Biochemist: The target is a helix-turn-helix transcriptional regulator from Rhodobacterales, possibly just one domain. What is the site like?

Structural biologist: It spans helices and loops, mixing aromatic and charged side chains. The structures and binding effects we discuss, however plausible, are computed rather than measured.

Biochemist: The target sequence is: MGKNEQPLTEAIADCALISERELAMRWRCTTRTLQRWRAEDYGPHFLRLGGSIRYRLSDIVEYENRHRASPVSR

The starting antibody Fv, numbered sequentially along each chain, is: VH: QVQLQQSGAELVRPGASVTLSCKASGYTYDDYPIHWVKQTPVHGLEWIGTIIMIFGSAAYNQKFKGKAILTAGKSSSTAYMELRSLTSEDSAVYYCTGPEDGEYYWGQGTLVTVSA VL: DVVMTQTPLSLPVSLGDQASISCRSSQSVVYSGGDTFLHWYLQKPGQSPNLLIYKVSNRASGVPDRFSGSGSGTDFTLKISRVEAEDLGVYFCSQRDQGEITFGGGTKLEIK

Modelled complex:
Amino acid sequence: MGKNEQPLTEAIADCALISERELAMRWRCTTRTLQRWRAEDYGPHFLRLGGSIRYRLSDIVEYENRHRASPVSR
Amino acid sequence: QVQLQQSGAELVRPGASVTLSCKASGYTYDDYPIHWVKQTPVHGLEWIGTIIMIFGSAAYNQKFKGKAILTAGKSSSTAYMELRSLTSEDSAVYYCTGPEDGEYYWGQGTLVTVSA
Amino acid sequence: DVVMTQTPLSLPVSLGDQASISCRSSQSVVYSGGDTFLHWYLQKPGQSPNLLIYKVSNRASGVPDRFSGSGSGTDFTLKISRVEAEDLGVYFCSQRDQGEITFGGGTKLEIK
């Protein structure tokens, strides 16, 4: 992974919307967890595109930053 | 049926700390959030913070950062809130509340009285 | 931060009257997916708050149809078409965004 590939990789991530499955993998939870959280307005902001749910990476990171102040249980 | 059972009333001195508990039962899944809310006559209802039981991670109202610490006992299905460096301003009823299937369940409240 | 302003603070009524309670947010509370997580609660003396209306206009389970909610953007209203004695107490609106909750100051519905 060269220096030039990092900027391209970041650009691709910025352009690509994160699927519900991909977010579940990132957080090691299920897509049903994410569905329940959206129903209760708990979790990152999301987009509804033609019946599909997508998350912007920037919204995911913002949400994670707001929640990292707590002690982490092992 | 979801129930949130809170610990009993606390009479404490200024400068001490206290830990309140909220035991959840009847949830189908373990990924639910538990919200903590303070009620006083002067300020009404104020959100303190929210803990996600499965992750043990929490977000806080900035007003309560440093005052409140939220933790979770996953195996006991119990959310905890520690209130630190108590003053008379911390005297209040404290609730836990959380959703299940579109309903919002509230604990019975815990009265904390801070008295010299 | 979002500020929720309720009016009036006290609402004296006679039984059978119509009652109307206003909740206004300092900014739009329409969030992801177009949902507005604007809820109404009733707290009777000595009790915890109980959900009445969720997402602006949906009645919670067991709530009589004399309760209705409406509004959009920043202005929201709870109406009680015919007040009964069991309706007396303090009403709160709330909004939430990503789990963060802001409450209105409350409206006490009481007998004249």

Each trial is compared with the reference, the best design so far. What does VH D101N do?

Structural biologist: It is predicted to bind about equally well, so the reference stays. Asp101 only grazes target Glu40, and asparagine makes no lasting contact, so this charge seems unimportant.

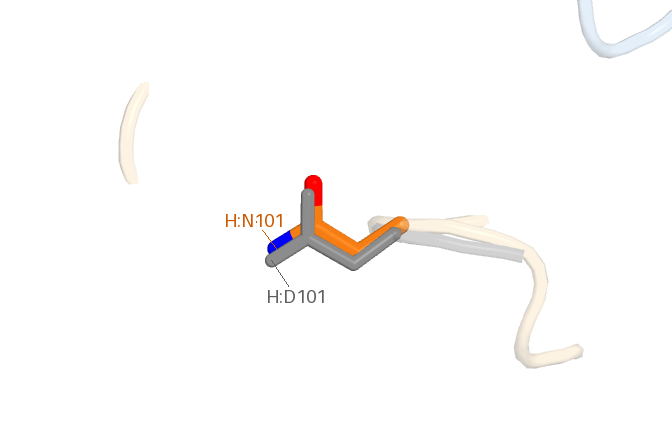
VH D101N, with no target residue near enough to draw; close-ups show old side chains in gray, new ones in orange and target residues in blue. In every panel, a dashed line is a polar contact in that particular model; the discussion ignores those that don't recur across predictions.

Biochemist: And VH P99V, in CDR-H3?

Structural biologist: That is predicted to bind better and becomes the reference. Both residues rest against target Glu40, so the contacts don't explain the gain. Valine may free the backbone from proline's constraint.

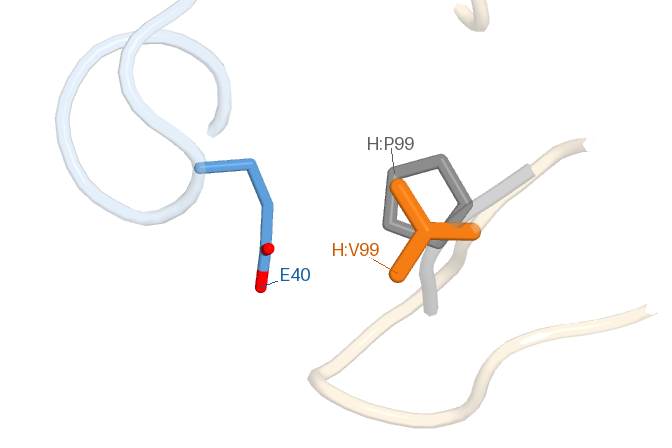
VH P99V beside target Glu40.

Biochemist: What about VH I52L, in CDR-H2?

Structural biologist: It outperforms in silico and is carried forward. Isoleucine touches target Trp37 and Tyr42; leucine keeps Trp37 but trades Tyr42 for Tyr63 and His67. VH Ile54 also gains contact with target Trp37, and VH Phe55 with target Trp27. Branching farther from the backbone probably suits this aromatic surface.

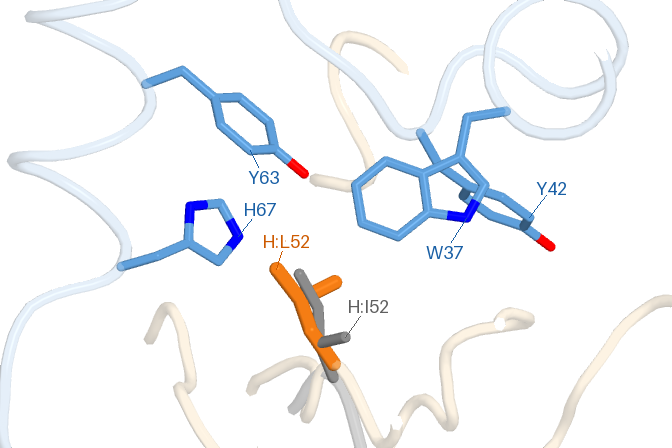
VH I52L with target Trp37, Tyr42, Tyr63 and His67.

Biochemist: How does VL Q98Y fare, in CDR-L3?

Structural biologist: It is predicted to bind far worse. Gln98 hydrogen-bonds to target Asp41 and His45. Tyrosine lies against target Pro44, His45, Glu62, Tyr63 and Arg66 but loses those bonds, and the broader packing apparently cannot compensate.

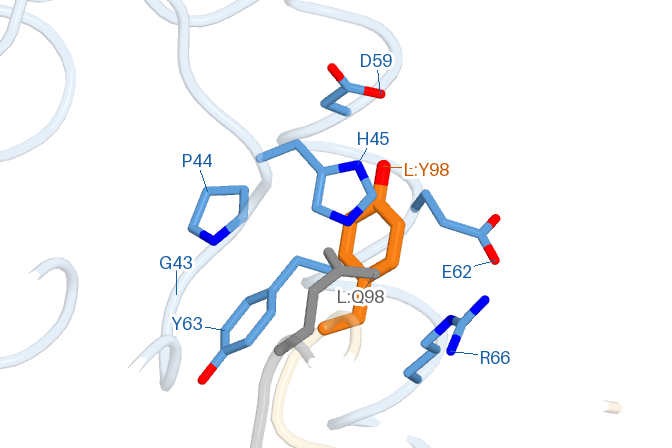
VL Q98Y with target Pro44, His45, Glu62, Tyr63 and Arg66.

Biochemist: And VL F37K, in CDR-L1?

Structural biologist: The lysine variant underperforms in silico. Phe37 covers target Ala39, Glu40 and Asp41, while lysine reaches only Asp41, forming a salt bridge. Even on this acidic patch, a broad ring seems more useful than an opposite charge.

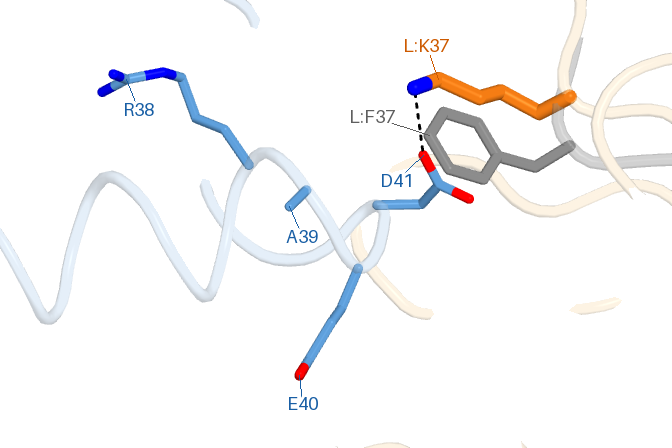
VL F37K beside target Ala39, Glu40 and Asp41.

Biochemist: What happens with VL S32W, in the same loop?

Structural biologist: Predicted binding is much worse. Ser32 touches target His45 and Phe46 and hydrogen-bonds to the Phe46 backbone. Tryptophan bonds to His45 instead and loses Phe46, suggesting that a small polar group fits more closely.

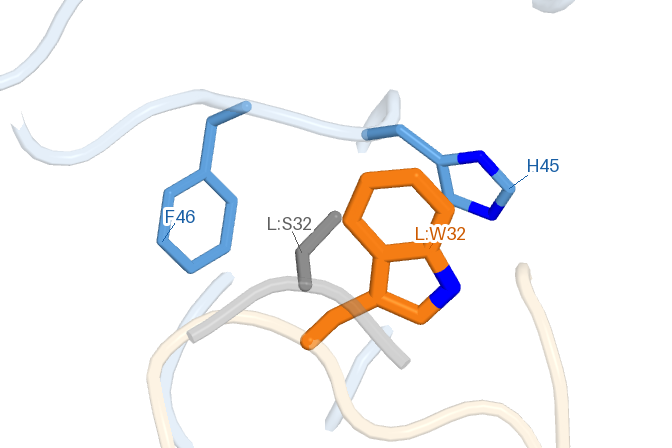
VL S32W with target His45 and Phe46.

Biochemist: Suppose VH Y29F, VL Q98Y and VL E100V come together?

Structural biologist: The combination underperforms in silico. VH Phe29 keeps tyrosine's contact with target Arg36, but VL Val100 cannot make glutamate's salt bridge to target Arg66. VL Tyr98 again loses the bonds to target Asp41 and His45, though it finds the Asp59 backbone. The drop is smaller than with Q98Y alone, but neither added mutation is isolated.

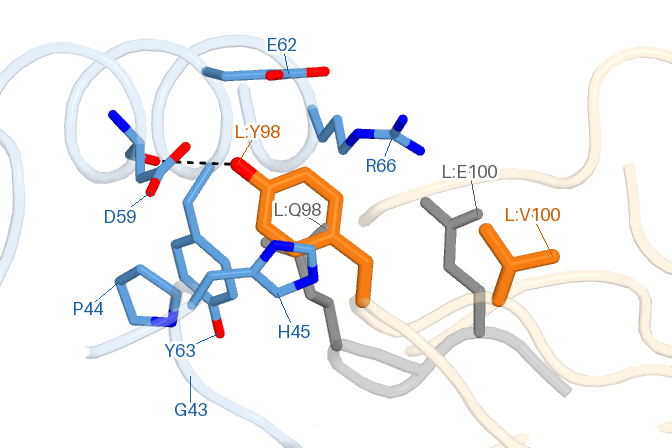
VL Q98Y and E100V with target His45, Asp59, Tyr63 and Arg66.

Biochemist: What of VH F55R, in CDR-H2?

Structural biologist: It is predicted to bind far worse. Phe55 nestles against target Trp27 and Trp37, whereas arginine only hydrogen-bonds to the Trp27 backbone. VH Asp31 also loses its links to target Thr33 and Arg36. The aromatic packing may steady this whole edge.

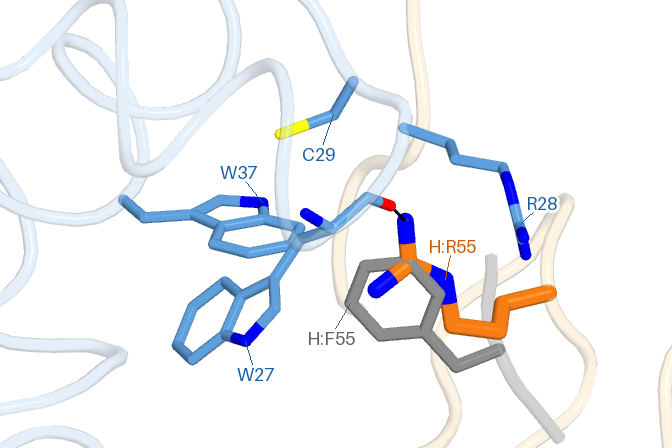
VH F55R with target Trp27 and Trp37.

Biochemist: And nearby VH A59L?

Structural biologist: In silico, it underperforms by a wide margin. Alanine touches target His67, and leucine adds Arg66. The contacts don't explain the drop, though crowding is possible.

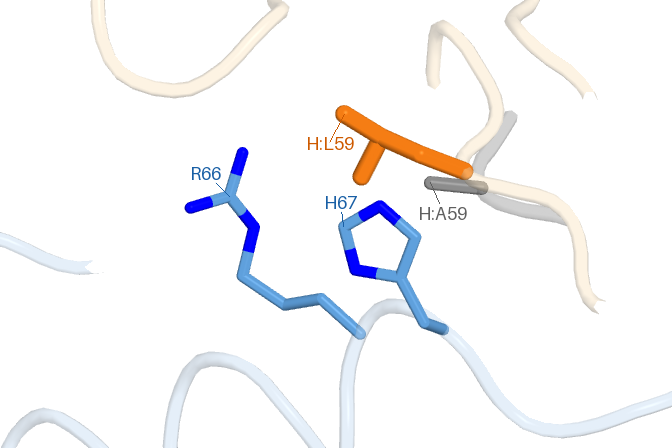
VH A59L beside target Arg66 and His67.

Biochemist: How about VH F55V?

Structural biologist: Valine is predicted to bind much worse. It loses both target tryptophans, and neighboring VH Ile54 leaves target Trp37. Hydrophobicity seems insufficient without the ring's reach.

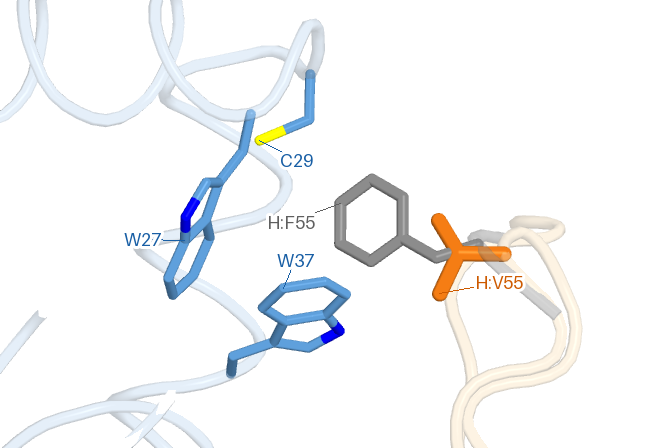
VH F55V with target Trp27, Cys29 and Trp37.

Biochemist: And VH F55V together with VH V99L and VL F37E?

Structural biologist: That variant underperforms heavily in silico, and its placement is too uncertain to assign contacts. F55V is already costly alone, and VL Glu37 would bring negative charge toward target Glu40 and Asp41, but their shares and leucine's are unknown.

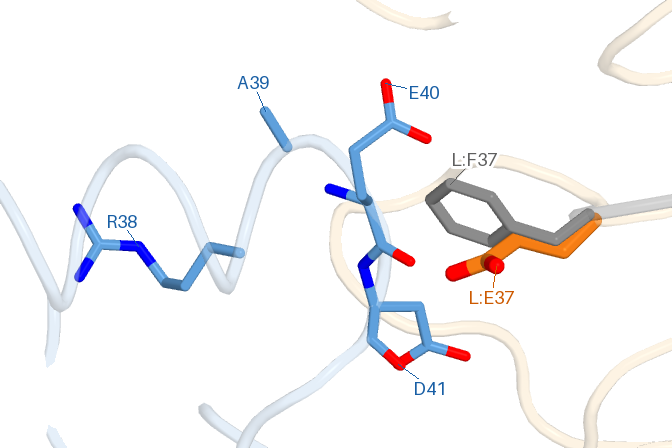
VL F37E, laid onto the earlier design's pose, with target Ala39, Glu40 and Asp41.

Biochemist: What about VH P33N, VH L52F and VL D97N?

Structural biologist: Together they are predicted to bind far worse, with no reliable binding orientation. In the reference, VH Pro33 meets target Tyr42, VH Leu52 sits among the target's aromatic rings, and VL Asp97 hydrogen-bonds to target His45. Asn97 would remove a like charge near target Asp41, but no individual effect can be separated.

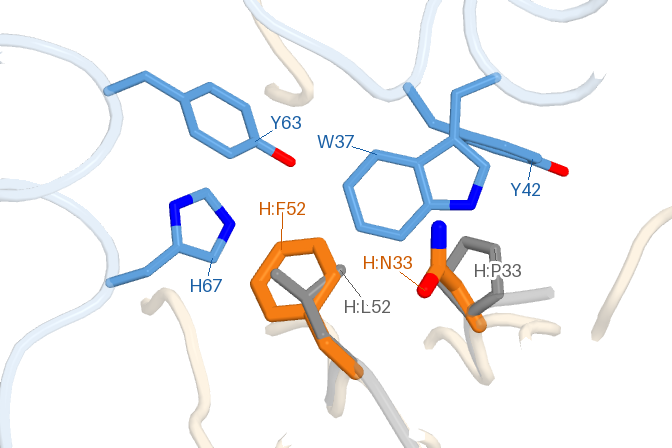
VH L52F and P33N, laid onto the earlier design's pose, with target Trp37, Tyr42, Tyr63 and His67.

Biochemist: Take VH H35F, VH E100D and VL D35N. What happens?

Structural biologist: This set outperforms in silico, and all three enter the reference. VH Phe35, in CDR-H1, lies against target Tyr42 as histidine does; the other positions make no persistent target contact before or after. A less polar ring may suit Tyr42, but the credit belongs to the set.

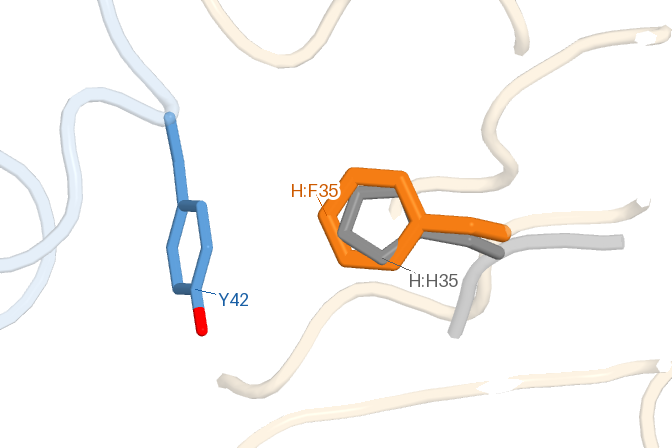
VH H35F beside target Tyr42.

Biochemist: And VH A58P, in CDR-H2?

Structural biologist: Proline is predicted to bind worse. Ala58 forms a backbone-to-backbone hydrogen bond with target Arg68, while proline merely brushes that stretch. Its constrained backbone, lacking an amide hydrogen, probably cannot sustain the pairing.

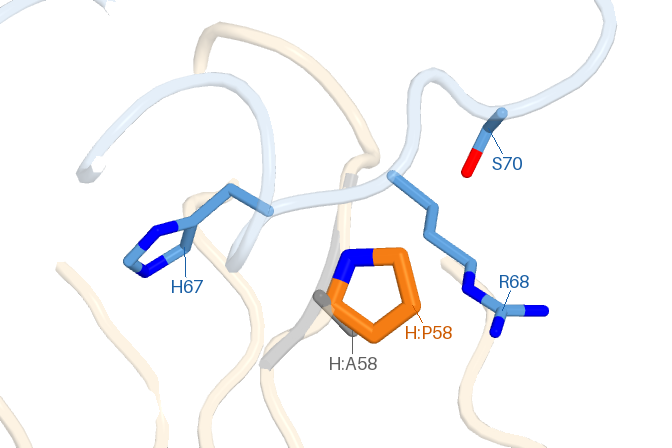
VH A58P with target His67, Arg68 and Ser70.

Biochemist: Next door, VH S57T?

Structural biologist: Predicted binding is essentially unchanged, so serine stays. Threonine keeps the contact with target His67 and adds Arg68; the extra methyl seems merely tolerated.

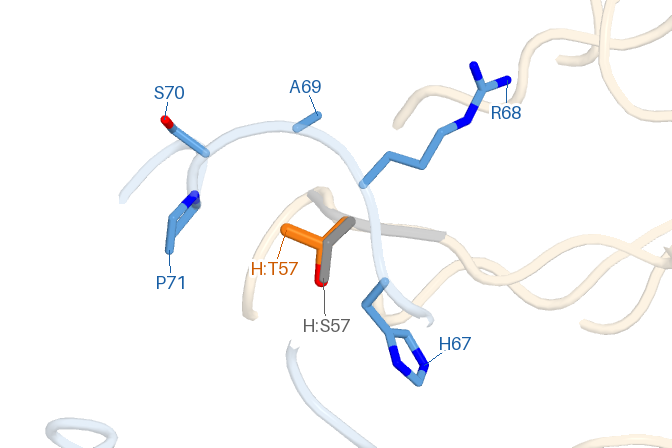
VH S57T with target His67 and Arg68.

Biochemist: How do F55W, A58Q and V99R fare together in VH?

Structural biologist: They underperform in silico. Trp55 keeps both target tryptophans and adds Cys29, Gln58 keeps the bond to target Arg68 and adds Ser70, and Arg99 forms salt bridges with target Glu40 and Asp41. However, VH Phe35 loses target Tyr42, and VH Leu52 trades target Tyr63 and His67 for Tyr42. The larger side chains may disturb the central packing, though none can be singled out.

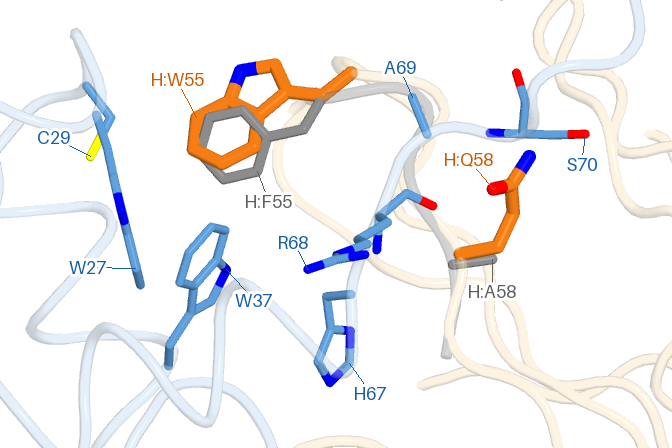
VH F55W and A58Q with target Trp27, Cys29, Trp37, Arg68 and Ser70.

Biochemist: What about VH V99W?

Structural biologist: It is predicted to bind worse. Tryptophan keeps valine's contact with target Glu40, adds a hydrogen bond there and touches Tyr42. Those contacts don't account for the decline; its bulk may strain the loop.

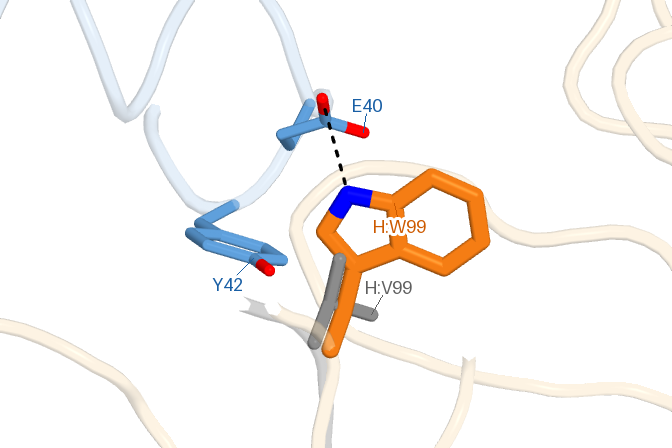
VH V99W with target Glu40 and Tyr42.

Biochemist: And VH I54K, in CDR-H2?

Structural biologist: This variant underperforms in silico. Ile54 rests on target Trp37, while lysine only skims Cys29. VH Leu52 also loses target Tyr63, and VH Phe55 loses target Trp27, suggesting these hydrophobic residues support one another.

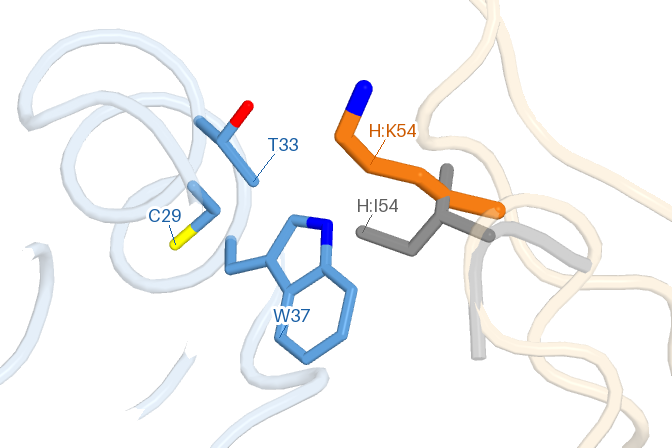
VH I54K with target Cys29, Thr33 and Trp37.

Biochemist: Which design is best overall?

Structural biologist: The one carrying VH H35F, I52L, P99V and E100D with VL D35N. It is predicted to bind far better than the start, with a confidently modelled interface.

Its sequence is: VH: QVQLQQSGAELVRPGASVTLSCKASGYTYDDYPIFWVKQTPVHGLEWIGTILMIFGSAAYNQKFKGKAILTAGKSSSTAYMELRSLTSEDSAVYYCTGVDDGEYYWGQGTLVTVSA VL: DVVMTQTPLSLPVSLGDQASISCRSSQSVVYSGGNTFLHWYLQKPGQSPNLLIYKVSNRASGVPDRFSGSGSGTDFTLKISRVEAEDLGVYFCSQRDQGEITFGGGTKLEIK

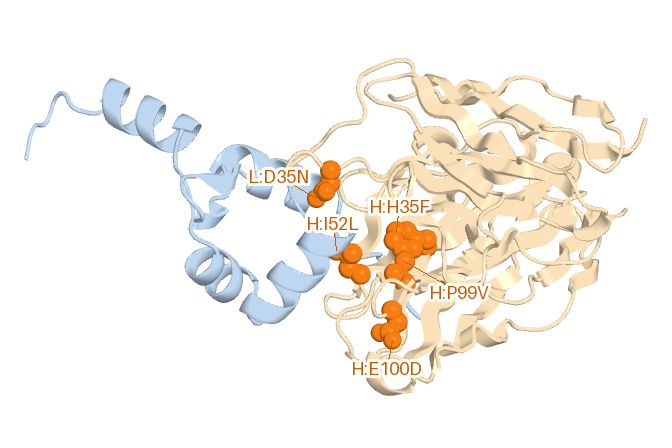
The final complex, target pale blue and binder pale orange, with side chains that differ from the start as orange spheres.

Biochemist: So what does this target want from a binder?

Structural biologist: The predictions favor hydrophobic VH side chains on its aromatic surface: Leu52 against target Trp37, Tyr63 and His67, Ile54 against Trp37, and a ring at VH 55 spanning Trp27 and Trp37. VH Pro33 and Phe35 cover target Tyr42, though neither is tested alone. Around target Glu40, they favor a compact valine at VH 99 and phenylalanine at VL 37.

They also favor preserving polar links: VL Gln98 to target Asp41 and His45, VL Ser32 to the target Phe46 backbone, and the VH 58 backbone to target Arg68. Salt bridges from VH Asp31 to target Arg36 and VL Glu100 to target Arg66 persist, although their separate value is untested.

They disfavor bulk at VH 59, VH 99, VL 32 and VL 98, proline at VH 58, valine at VH 55, and positive charge at VH 54, VH 55 or VL 37. Close fit appears to matter more than added contacts or opposite charges.